# Antibody mutants against UPF0122 protein LCK_01291

The target is UPF0122 protein LCK_01291 from Lactobacillaceae: MNFEEKNRINGLFGFYGELLTTKQQDYLRYYFEDDYSIVEIAEAELVSRQAVSDNIKRGIDQLVKYEHVLHLQRNFEARSAIEKQVQAYIDLHYRDDETLKQLVSQLLAHEIED

The starting antibody Fv, with its heavy chain (HC) and light chain (LC) each numbered sequentially, is: VH: QVQLVQSGAEVKKPGASVKVSCKASGYSFGKRSINWVRQAPGQGLEWMGWILLNTGRTDYAQKVQGRVTMTADTSTSTAYMDLRSLRSDDTAVYYCARAINSDDGKRSVVWGQGTTVTVSS VL: DIVMTQTPLSLSVTPGQPASISCKSSQSLVDDDGYNYLYWYLQKPGQPPQLLIYEASNRASGVPDRFSGSGSGTDFTLKISRVEAEDVGIYYCMQALERPYTFGQGTKVEIK

All structures and outcomes here are computed predictions rather than measurements, so real binding may differ.

## LC Y39W

The CDR-L1 mutant LC Y39W ranks about level with the starting design, which serves as the baseline. Tyrosine rests against target L46 and hydrogen-bonds to its backbone, while tryptophan keeps only the packing. Gains elsewhere, including a salt bridge from HC R32 to target E40, may offset the missing bond. The mutation is not kept.

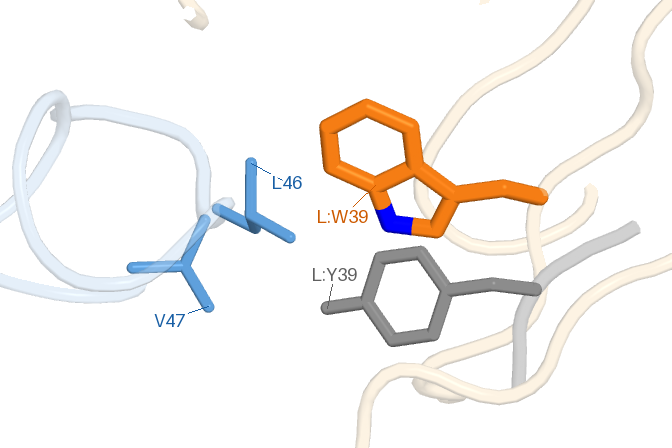
LC Y39W is shown with the old side chain in gray, the new one in orange, and target L46 and V47 in blue. In every panel, a dashed line is a polar contact in that particular model; the text goes by what most predictions agree on, which may be fewer bonds.

## HC A99Y

In CDR-H3, HC A99Y is computed to be neutral. Alanine already touches target L46, and the much larger tyrosine extends that contact to target E45. There appears to be room for a ring here, but filling it brings no clear advantage, and alanine stays.

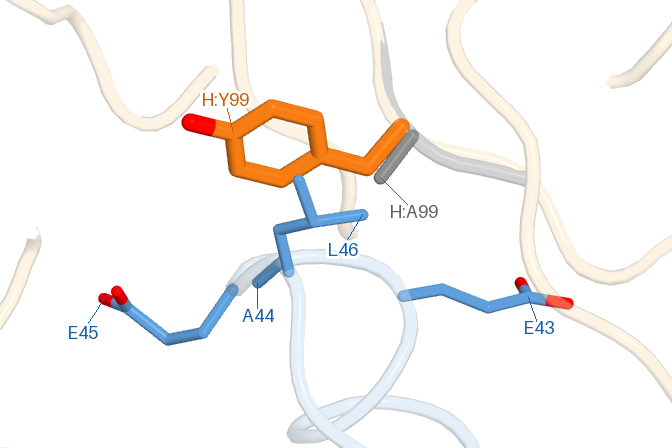
HC A99Y is shown beside target E43, A44, E45 and L46.

## LC Y37V

With LC Y37V in CDR-L1, the antibody is expected to be a far weaker binder than the baseline. The tyrosine lies against target K23 and V47, whereas the valine mutant cannot be placed reliably on the target. A short, branched side chain probably fails to span the surface that the ring covers. Tyrosine is retained.

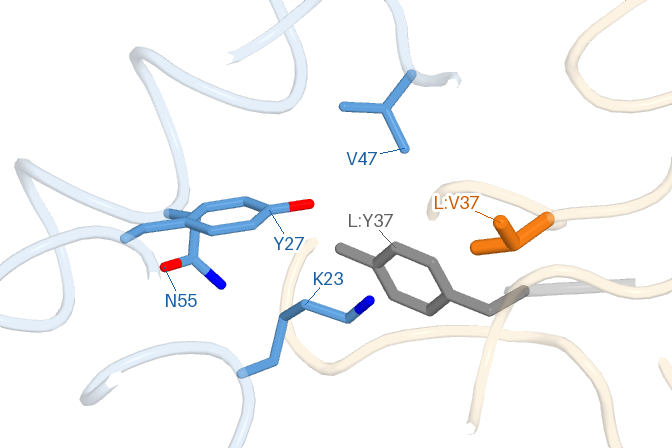
LC Y37V appears with target K23, Y27, V47 and N55.

## HC W50M

HC W50M, in CDR-H2, is expected neither to help nor to hurt. Tryptophan only grazes target Y30, A44 and E45, and methionine makes similarly faint contact with target Y30 and E45. So little packing is at stake that the swap may hardly matter. The baseline is unchanged.

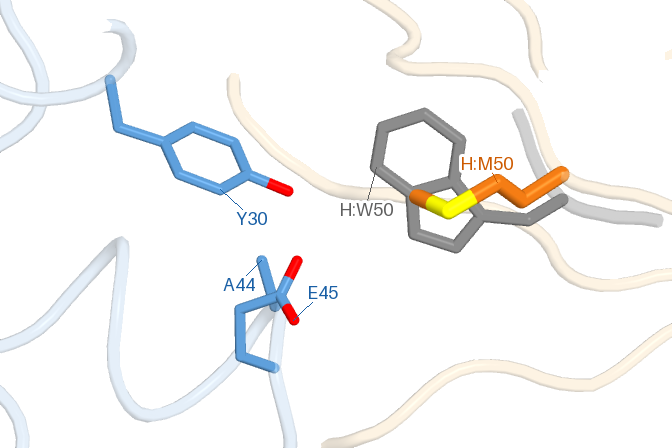
Target Y30, A44 and E45 are drawn around HC W50M.

## HC R32L

The CDR-H1 mutation HC R32L leaves the ranking about where it was. Arginine forms a salt bridge with target E43; leucine gives up the charge but sits against target E43 and A44. The added packing, along with a new backbone hydrogen bond from HC K31 to target Y36, may compensate. Arginine remains in the baseline.

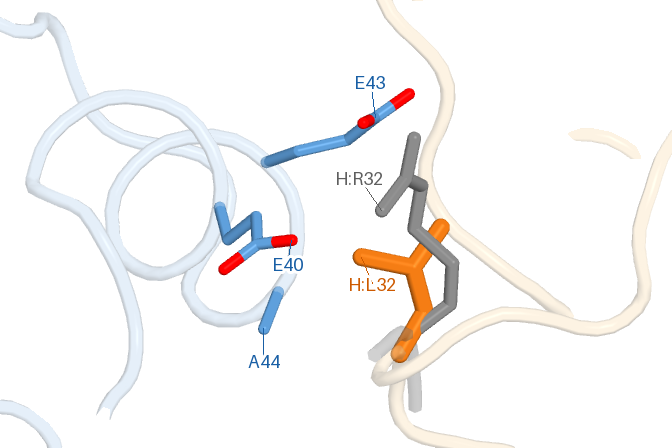
HC R32L is shown near target E40, E43 and A44.

## HC K31M

One position earlier in CDR-H1, HC K31M is computed to be unfavorable. Lysine hydrogen-bonds to the backbone of target D35, lies along target Y36 and E40, and forms a salt bridge with the latter. The mutant yields no dependable bound structure. Methionine has similar reach but no charged amino group, so losing the polar contacts with this acidic patch is the likely cause. The mutation is dropped.

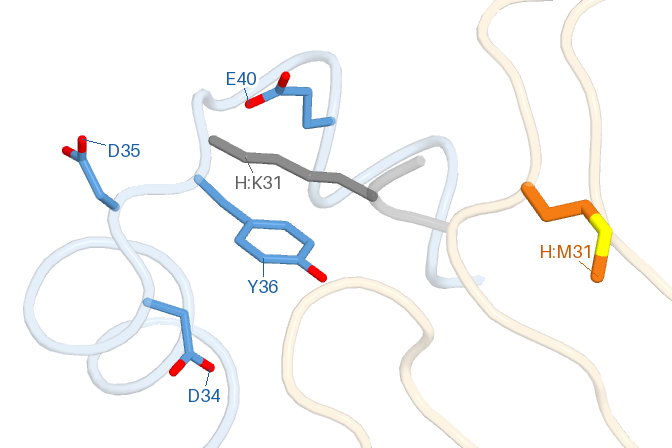
The HC K31M mutant is laid onto the baseline's pose, with target D34, D35, Y36 and E40.

## LC D31P

LC D31P, in CDR-L1, ranks alongside the baseline. Aspartate hydrogen-bonds to target T21 and N55 and touches target K23, while proline makes no lasting contact. LC Y37 picks up a hydrogen bond to target N55, which suggests that a neighbor can cover part of the loss. Proline is not carried forward.

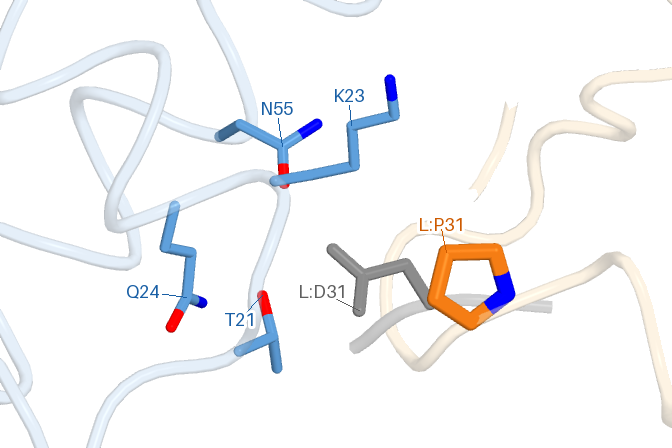
LC D31P is drawn with target T21, K23, Q24 and N55.

## LC D32F

Next along CDR-L1, LC D32F is expected to make little difference. The aspartate uses its backbone to hydrogen-bond with target R58. Phenylalanine instead spreads against target Q24, R58 and Q62. These polar partners may offer little reward for a hydrophobic ring, and the baseline keeps aspartate.

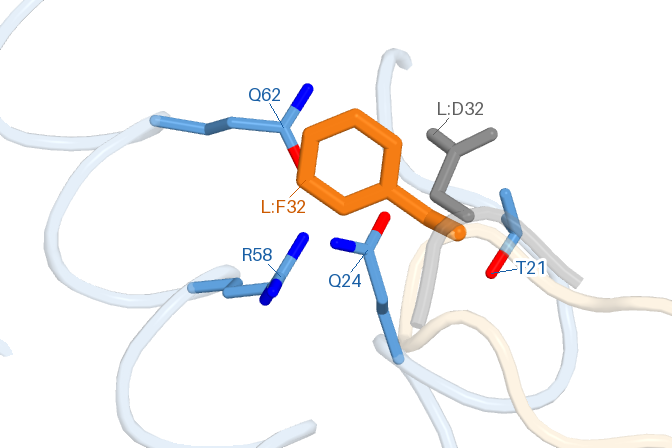
LC D32F appears beside target T21, Q24, R58 and Q62.

## LC E98N

The computed effect of LC E98N in CDR-L3 is neutral. Glutamate has no persistent partner on the target, and asparagine merely brushes target T22. The position seems too peripheral for its charge to count, and the mutation is set aside.

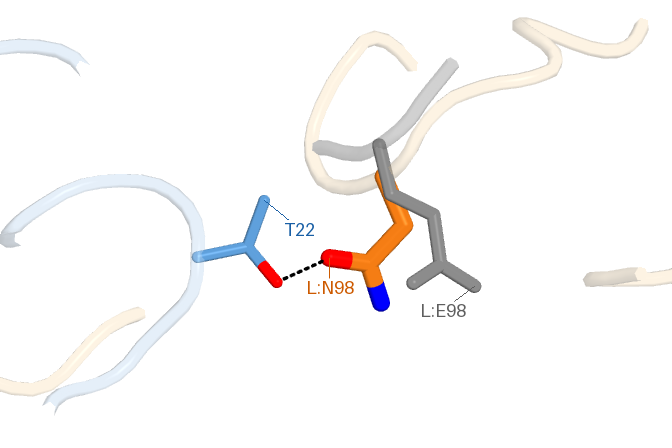
LC E98N is shown with target T22.

## HC K31R

Back in CDR-H1, the HC K31R mutant is expected to bind about as well as the baseline. Arginine reproduces lysine's hydrogen bond to the target D35 backbone, its packing with target Y36 and E40, and its salt bridge. Set beside the methionine result, this points to a long, positively charged donor as the useful feature. Lysine stays.

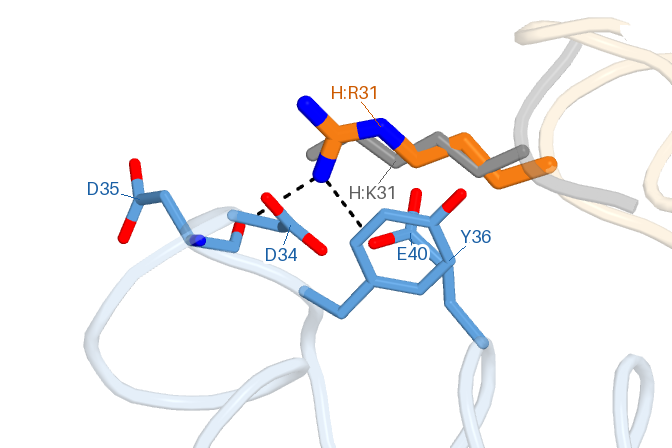
Target D34, D35, Y36 and E40 are shown around HC K31R.

## LC Y35L

LC Y35L in CDR-L1 ranks neither clearly higher nor lower. Tyrosine contacts target A51 and D54 and hydrogen-bonds to the latter. Leucine, having no hydroxyl, settles against the nonpolar target V47 and A51. Hydrophobic contact may make up for lost hydrogen bonding, which includes a bond from LC E55 to the target S48 side chain. The mutation is not adopted.

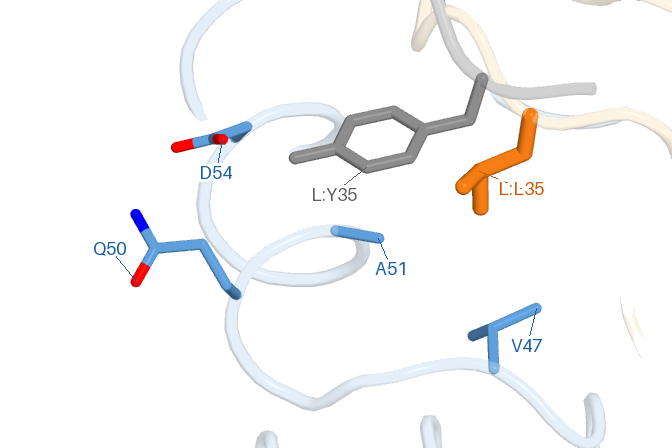
LC Y35L is drawn beside target V47, Q50, A51 and D54.

## LC E55W

In CDR-L2, LC E55W is expected to hurt greatly. Glutamate fits against target S48 and hydrogen-bonds to both its backbone and its side chain. With tryptophan, no trustworthy arrangement of the complex emerges. The indole cannot accept hydrogen bonds as a carboxylate does, and it may also be too bulky; this mutant does not separate those explanations. Glutamate is retained.

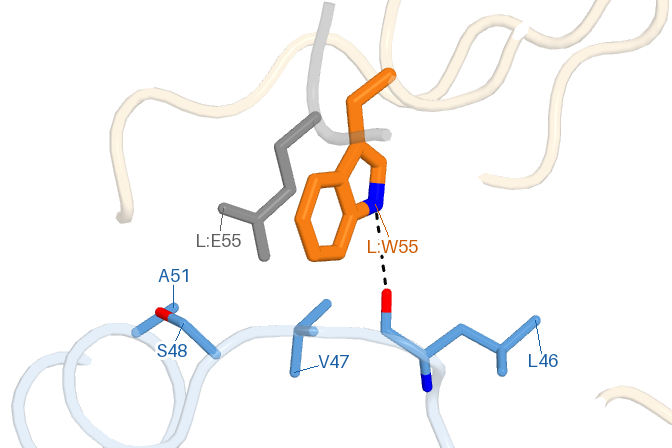
LC E55W appears with target L46, V47, S48 and A51.

## LC D33N

The CDR-L1 mutant LC D33N ranks higher and becomes the new baseline. Aspartate hydrogen-bonds to target N55, whereas asparagine lies against target D54 and hydrogen-bonds to target R58. LC Y37 now bonds to target N55, though LC D31 loses its contact with target K23.

The two side chains are nearly the same size, so charge is a plausible explanation. A neutral amide can approach the acidic target D54 without repulsion while still forming hydrogen bonds.

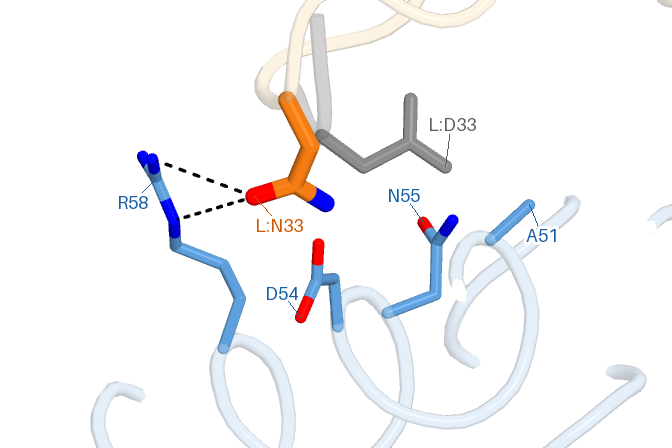
LC D33N is shown among target A51, D54, N55 and R58.

## HC L52V

Against the baseline that now carries LC D33N, HC L52V in CDR-H2 is computed to be neutral. Leucine and valine both meet target Y30 and Y36, so the smaller hydrophobe seems sufficient. Nearby hydrogen bonds rearrange, with HC S33 switching from the target A44 backbone to target Y30. Leucine stays.

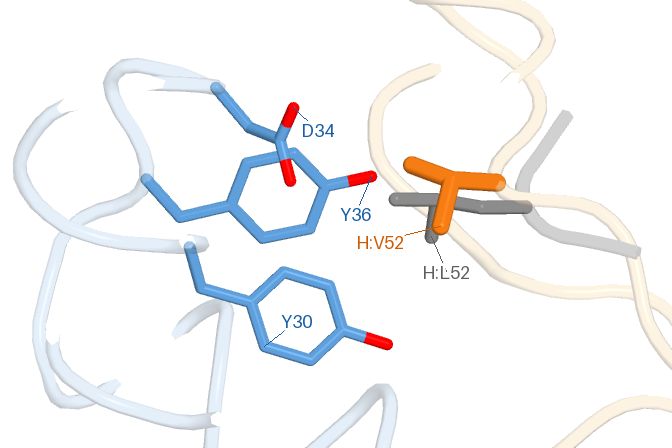
HC L52V is drawn with target Y30, D34 and Y36.

## HC A99F

Little change in rank follows from HC A99F in CDR-H3. Phenylalanine touches target L46, as alanine does. HC R98 gains a salt bridge with target E43, but HC R107 and V109 lose contact with target L46. As with tyrosine, a ring seems to fit without net benefit, and it is not kept.

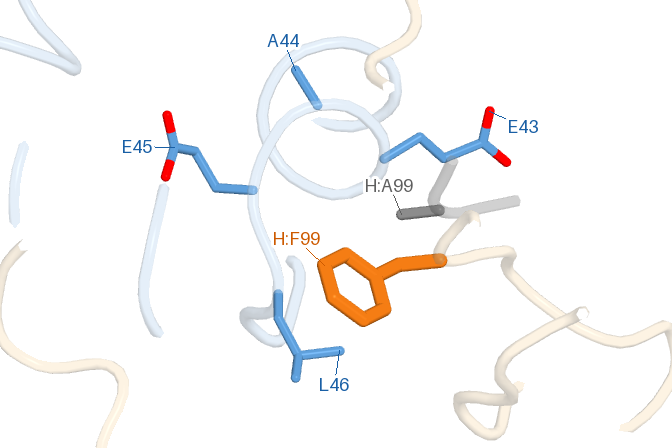
Target E43, A44, E45 and L46 appear beside HC A99F.

## HC R32Y

HC R32Y in CDR-H1 is expected to leave binding much the same. Tyrosine stays against target E43 but cannot form the salt bridge, while HC S33, W50 and L52 gain contacts with target A44. Together with the leucine mutant, this suggests that charge is dispensable here in the baselines tested. Arginine is retained.

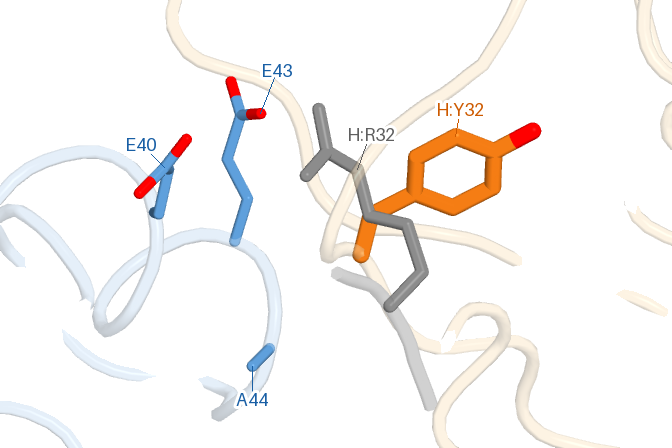
HC R32Y is shown with target E40, E43 and A44.

## HC R107L

The CDR-H3 mutant HC R107L is expected to be a stronger binder and becomes the baseline. Arginine contacts target A42 and L46 and hydrogen-bonds to the target V47 backbone, but it also sits close to the positively charged target R49. Leucine simply nestles against target V47. Relief of charge repulsion, with a nonpolar match, plausibly outweighs the contacts given up. Elsewhere, the salt bridge to target E40 passes from HC K31 to HC R32.

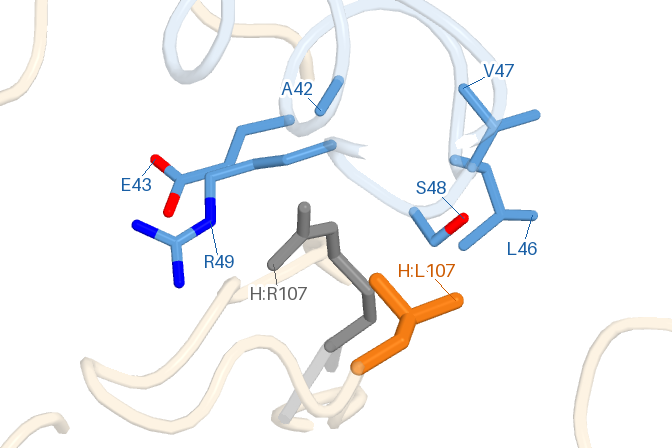
HC R107L appears with target A42, E43, L46, V47, S48 and R49.

## The final design: LC D33N with HC R107L

The best design overall carries LC D33N and HC R107L: VH: QVQLVQSGAEVKKPGASVKVSCKASGYSFGKRSINWVRQAPGQGLEWMGWILLNTGRTDYAQKVQGRVTMTADTSTSTAYMDLRSLRSDDTAVYYCARAINSDDGKLSVVWGQGTTVTVSS VL: DIVMTQTPLSLSVTPGQPASISCKSSQSLVDDNGYNYLYWYLQKPGQPPQLLIYEASNRASGVPDRFSGSGSGTDFTLKISRVEAEDVGIYYCMQALERPYTFGQGTKVEIK

It ranks far higher than the starting design, and its predicted interface is of moderate confidence. In that structure, HC N101, S102 and D103 of CDR-H3 all form hydrogen bonds with target R49.

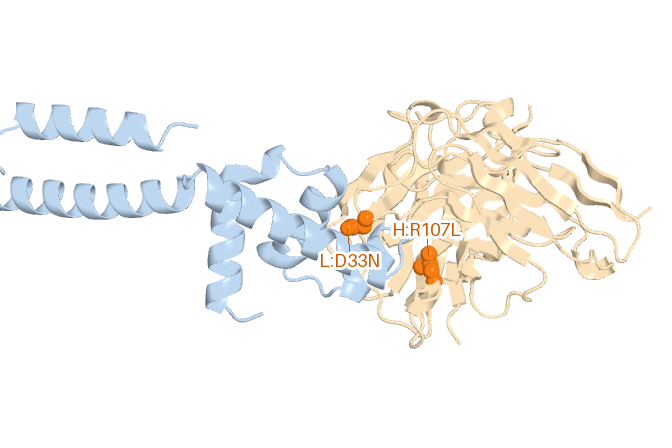
The whole final complex is shown with the target in pale blue, the binder in pale orange, and the side chains of LC D33N and HC R107L as orange spheres.

## What this target wants from a binder

The predictions favor keeping three side chains that appear to carry the interface. LC Y37 provides an aromatic ring against target K23 and V47, and LC E55 provides a hydrogen-bond acceptor for target S48. HC position 31 suits a long, positive donor, either lysine or arginine, near target D35 and E40. Shrinking the first to valine, enlarging the second to tryptophan, or neutralizing the third with methionine is computed to be unfavorable, severely so at the LC positions.

They also favor neutral side chains where the binder would otherwise face a like charge: a small amide at LC 33 beside target D54, and an aliphatic residue at HC 107 beside target V47 and R49.

Other contact positions, including HC 32, 52 and 99 and LC 31, 32, 35 and 39, tolerate the substitutions tried, but extra aromatic bulk brings no predicted gain. Overall, the predictions favor a binder that preserves its anchors and avoids placing an acid next to target D54 or a base next to target R49.